Biochemist: The target is a Vibrionaceae anti-anti-sigma factor: MDCLLGESLEISTVMDAKIQYAEWLKQSSLLRVNASQVSKVDTAGVQLLASLFVSAKQLNVAIELSESSAVLTEAFVTLGLTSVFNDETDG

The starting minibinder is: SPPDLLAEIGFIKVTKKEAEKVLKEIAKKYGVEIKEPKKKNLSRFFGWLPFEGGLNLQLDYDKKKKEYYLFWISKKLGKEAKKILKKIRQ

Structure prediction before any mutation:
């Protein structure tokens, strides 16, 4: 199931995003999350996205992140969340 | 239904001073360091408490409303933060 993230992952949008993420987890056993449109993030938005990935793993829902923007990539690296979003073993 | 980490997420409006006291008290309780990212495009003076297993409590700033929020992904930390906040505000 293809899941498109909105442009803003910020405290102002996290409650609406939380509702949508919960719906995605109910609809499929595979979530392909696309971050190509993400241009604005804050720590709350990134942490909510991380909780989606953690929740999917706990529910045995396969999940992956694709087309992460530079702003989103830098944010999850800065917050120490790289392993949450990069589930592949790299060594 | 299965446990839903997303249902445990919440936030509450705070002053910066209130949030800093809450974060310091919880950091002391759990023996963890408060982290403040240097990147200003994350747009916050905030601390957070990274815990094993994804437990987190942080200070966020909404630029549009010019308001601070404590944000949590842990129901346990949310309850603890609210208890400390009530003591501060009494």
């Amino acid at each position: 199931m293809d899941c498109l993230l909105g442009e803003s992952l910020e405290i102002s949008t996290v409650m609406d995003a939380k509702i949508q993420y919960a719906e995605w987890l109910k609809q499929s056993s595979l979530l392909r999350v696309n971050a190509s449109q993400v241009s604005k993030v804050d720590t709350a938005g990134v942490q909510l996205l991380a909780s989606l990935f953690v929740s999917a793993k706990q529910l045995n829902v396969a999940i992956e992140l694709s087309e992460s923007s530079a702003v989103l990539t830098e944010a999850f690296v800065t917050l120490g969340l790289t392993s949450v979003f990069n589930d592949e073993t790299d060594g | 239904s299965p446990p839903d980490l997303l249902a445990e997420i919440g936030f509450i409006k705070v002053t910066k001073k209130e949030a800093e006291k809450v974060l310091k008290e919880i950091a002391k309780k759990y023996g963890v360091e408060i982290k403040e990212p240097k990147k200003k495009n994350l747009s916050r003076f905030f601390g957070w408490l990274p815990f094993e297993g994804g437990l987190n409590l942080q200070l966020d700033y909404d630029k549009k409303k010019k308001e601070y929020y404590l944000f949590w992904i842990s129901k346990k930390l949310g309850k603890e933060a609210k208890k400390i906040l009530k003591k501060i505000r009494q």

How does it sit?

Structural biologist: Its strands and loops lie against a mostly helical surface. Binder F11, Y69 and F71 gather around target I11, L6 meets target Y21, A22 and S51, and L42 and W48 reach target L79. No assay stands behind this; all structures and binding effects are predictions.

Biochemist: True or false: the binder's P2->L variant binds less tightly.

Structural biologist: False; predicted binding is roughly equal. The proline touches target L59, while leucine finds no lasting partner, so that loop contact seems dispensable. The starting design remains the running best.

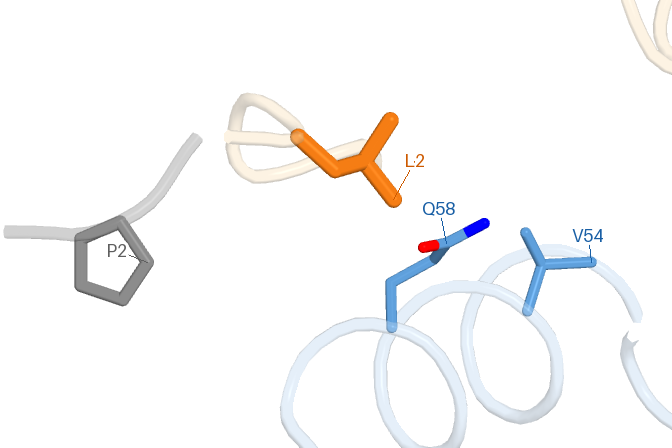
P2->L near target V54 and Q58, with the old side chain gray, the new orange and target residues blue, as in every close-up. Throughout, dashed lines are the polar contacts of just the one model drawn; a bond that most other predictions lack is treated as absent in the text.

Biochemist: Would you expect W48->E to help engagement?

Structural biologist: No, it should hinder it. Tryptophan reaches from the second strand to target L79, and glutamate loses that contact. A charge is probably a poor partner for leucine.

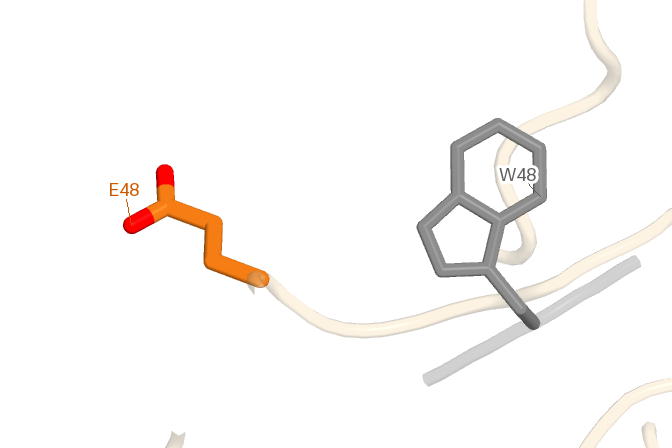
W48->E, with no target residue close enough to draw.

Biochemist: Does Q58->F compromise recognition?

Structural biologist: Yes, in the prediction. On the third strand, glutamine hydrogen-bonds to the backbone of target T43. Phenylalanine touches target T43 and Q47 but cannot make that bond, and may be too bulky.

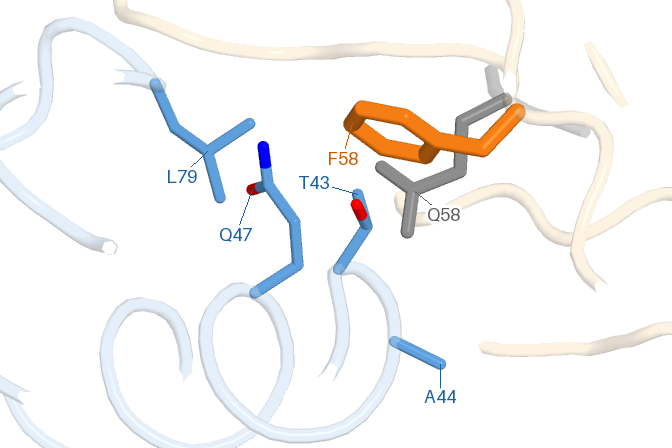
Q58->F beside target T43, A44, Q47 and L79.

Biochemist: True or false: F11->M weakens binding.

Structural biologist: False; predicted binding tightens, making this the running best. On the first strand, methionine keeps the ring's contacts with target I11 and M15, giving up V14. Binder S43 gains a backbone hydrogen bond to target T43, and binder D60 reaches target I11. A flexible hydrophobe may let the surfaces settle together.

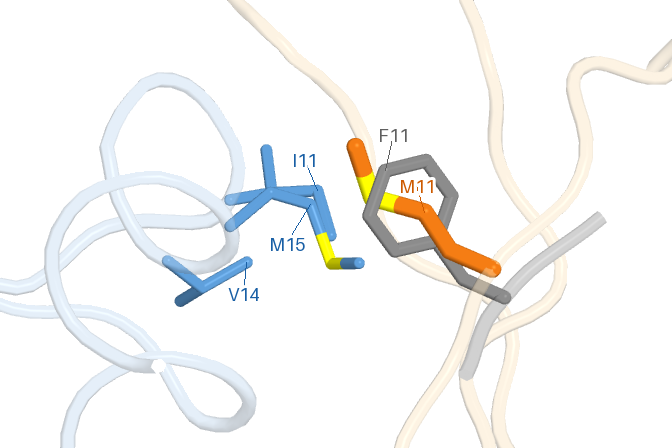
F11->M beside target I11, V14 and M15.

Biochemist: Would you expect Q58->N to help?

Structural biologist: Yes, it should, and it carries forward. Both amides touch target T43. Elsewhere, binder L42 gains target A75, while binder I9 loses its backbone bond to target K18. Given the phenylalanine result, I infer that a compact side chain fits best.

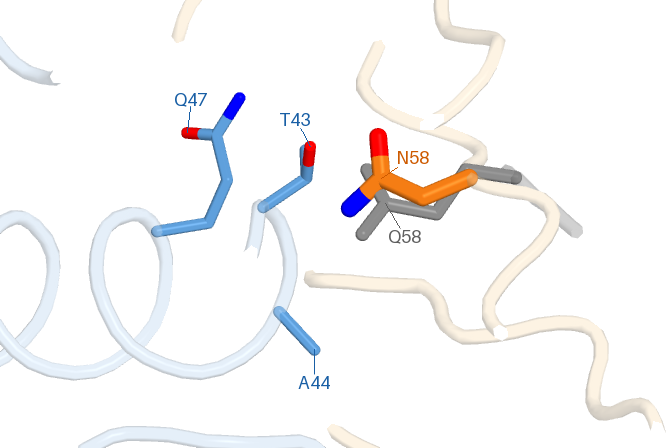
Q58->N beside target T43, A44 and Q47.

Biochemist: Does Y69->M compromise recognition?

Structural biologist: Yes, predicted recognition suffers. Either residue reaches target I11 from the fourth strand, but binder F45 loses target L79 as binder I73 gains target S51. Perhaps the broad ring steadies the fit better.

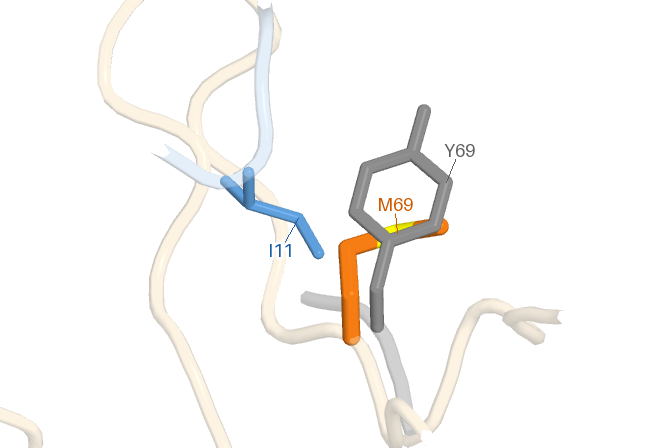
Y69->M beside target I11.

Biochemist: True or false: A7->Q/L42->D/P50->N binds less tightly than the running best.

Structural biologist: False; it is predicted to bind more tightly, and all three edits stay. The binder shifts. Its loop residue 42 releases target D42, A75 and T78, and binder F45 takes them over. Position 7 stops grazing target K18, and N50 now brushes target L79. Binder K39's salt bridge to target E74 goes, as do hydrogen bonds to target V41 and T43. No single edit can take the credit.

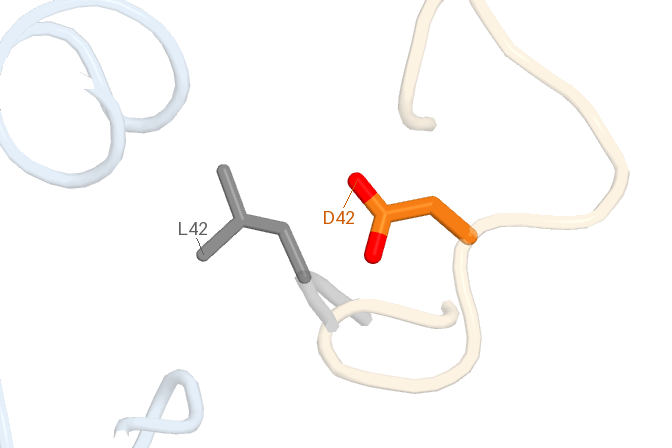
L42->D, with no target residue close enough to draw.

Biochemist: Would you expect R44->Y to help?

Structural biologist: No, it should hinder engagement greatly. Both loop residues only skim target V41, D42 and T43, with arginine also skimming V71. Binder F45 loses target L79, though other contacts form. Removing a positive charge near acidic target D42 may matter, but the contacts hardly explain so large a drop.

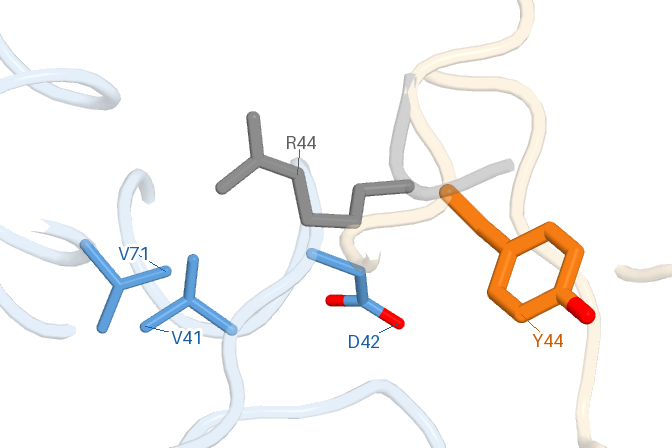
R44->Y beside target V41, D42 and V71.

Biochemist: Does N56->A compromise recognition?

Structural biologist: No, predicted recognition improves, giving a new running best. Asparagine has no stable partner, and alanine merely brushes target Q47. However, binder L5 gains target S51, binder W48 gains target T43, and binder R44 forms a backbone-to-backbone hydrogen bond with that threonine. Trimming this third-strand side chain probably allows closer seating.

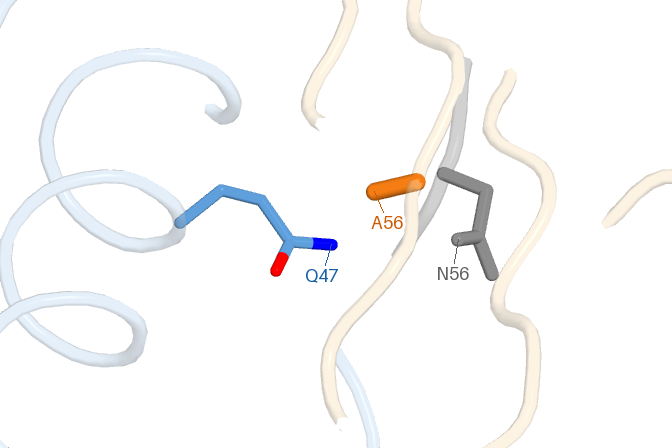
N56->A beside target Q47.

Biochemist: True or false: F71->Q weakens binding.

Structural biologist: True, predicted binding is far weaker. The fourth-strand ring covers target I11, V14 and A44. Glutamine keeps A44 and hydrogen-bonds to target Q47, but abandons I11 and V14, while binder M11 loses target M15. New polar bonds, there and elsewhere, apparently cannot replace hydrophobic burial.

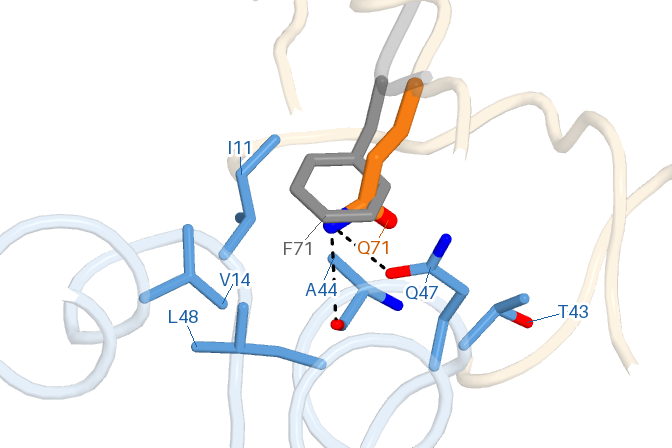
F71->Q among target I11, V14, T43, A44, Q47 and L48.

Biochemist: Would you expect D62->Y to help?

Structural biologist: No, modelled engagement seems unaffected, so aspartate stays. Tyrosine retains target I11 and adds target S12, and binder I9 reaches target M15. Extra contact does not automatically bring a benefit.

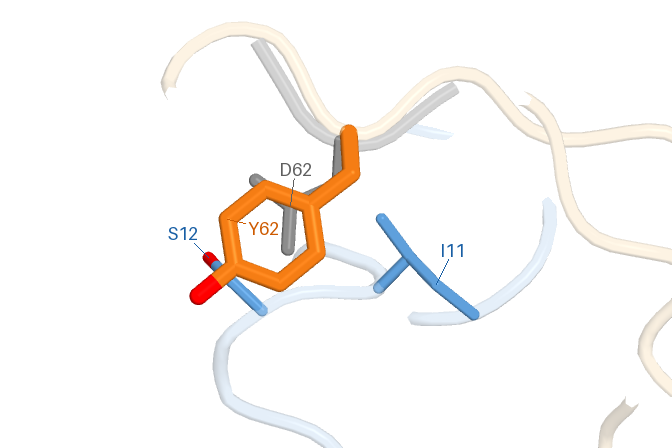
D62->Y beside target I11 and S12.

Biochemist: Does P3->H/R44->W/Y69->V compromise recognition?

Structural biologist: Yes, it is predicted to. Position 3 still grazes target Q58, and valine still meets target I11. Tryptophan touches target T43, A75 and L79, but arginine's backbone bond to T43 and its salt bridge to target E74 disappear. Binder F45 also loses target T78. Losing arginine is a plausible cause, though the edits cannot be separated.

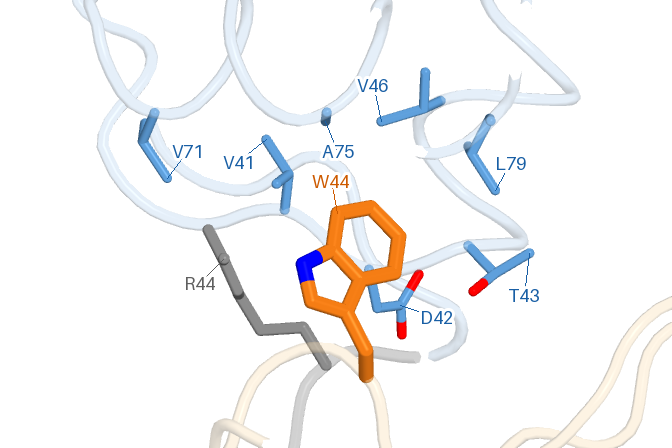
R44->W near target D42, T43, A75 and L79.

Biochemist: True or false: P3->V alone weakens binding.

Structural biologist: False; predicted binding is about equal, and proline stays. A glancing contact with target Q58 becomes one with target S55, suggesting this loop position contributes little.

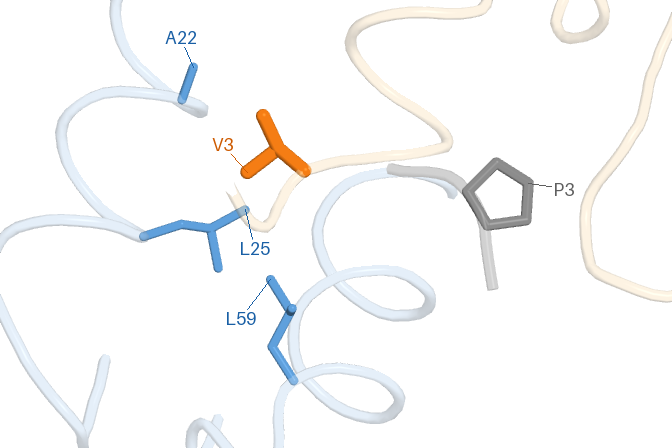
P3->V near target A22, L25 and L59.

Biochemist: Would you expect A56->G to help?

Structural biologist: No, it should hinder engagement. Glycine still brushes target Q47, but the contacts that binder L5, R44 and W48 gained with alanine vanish. Alanine may be small enough to fit while holding the strand firmer than glycine does.

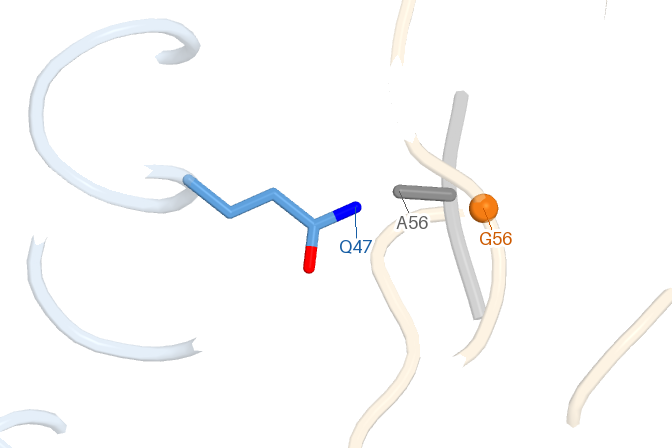
A56->G beside target Q47.

Biochemist: Does L6->K/A56->G/D62->N compromise recognition?

Structural biologist: Yes, computed recognition declines. Lysine gives up leucine's contacts with target Y21, A22 and S51, and binder L5 loses target S51 and V54. Positions 56 and 62 keep their partners, target Q47 and I11. Charge probably suits leucine's site poorly, but glycine is unfavorable by itself, so lysine's share is uncertain.

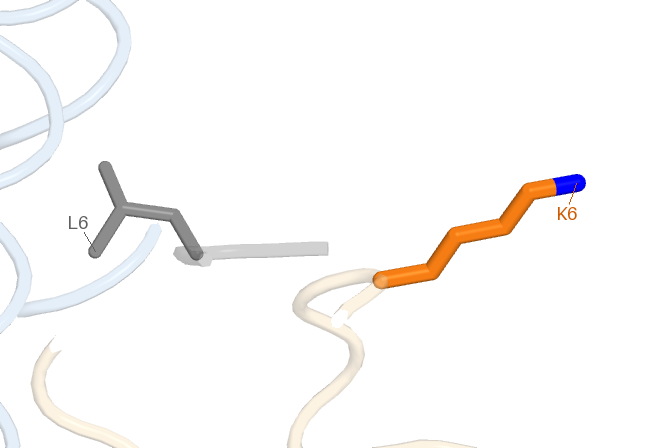
L6->K, with no target residue close enough to draw.

Biochemist: True or false: W48->H weakens binding.

Structural biologist: True, predicted binding is weaker. Histidine keeps target T43 and L79 but misses T78, and binder N50 loses its hydrogen bond to the backbone of target L79. Together with the glutamate result, this suggests a need for a large hydrophobic surface.

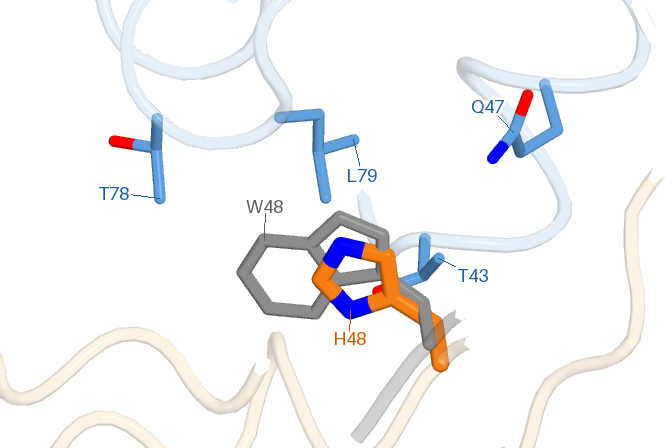
W48->H beside target T43, Q47, T78 and L79.

Biochemist: Which design is best overall?

Structural biologist: The one carrying A7->Q/F11->M/L42->D/P50->N/N56->A/Q58->N, predicted to bind far better than the start, with a confidently modelled interface: SPPDLLQEIGMIKVTKKEAEKVLKEIAKKYGVEIKEPKKKNDSRFFGWLNFEGGLALNLDYDKKKKEYYLFWISKKLGKEAKKILKKIRQ

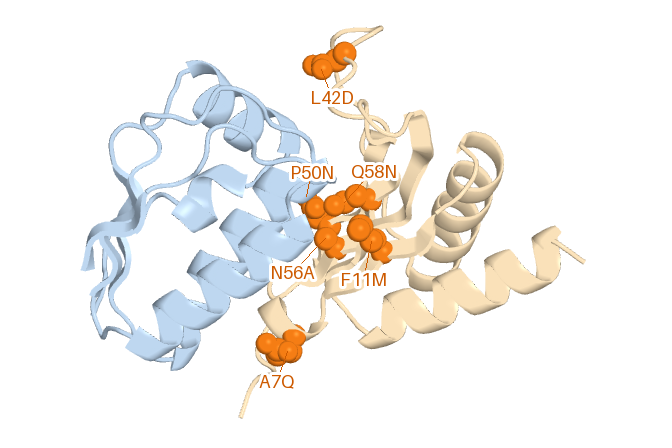
The final complex, with the target pale blue, the binder pale orange and side chains differing from the start as orange spheres.

Biochemist: What does this target want from a binder?

Structural biologist: The predictions favor hydrophobic cover in three areas. Binder M11, Y69 and F71 surround target I11, with flexible methionine preferred at 11 and rings at the other two. Binder F45 and W48 lay aromatic surfaces over target T43, T78 and L79. Binder L5, L6 and I9 supply aliphatic contacts across target K18, Y21, L48 and S51.

Among polar contacts, the favored design has binder R44 bonding to target T43 and E74, and binder N50 to target Q47 and the backbone of L79. Compact residues fare best on the third strand: alanine at binder position 56 and asparagine at 58.

The predictions argue against polar replacements for binder W48 or F71, aromatics at 44 or 58, and glycine at 56, while positions 2, 3 and 62 look more tolerant.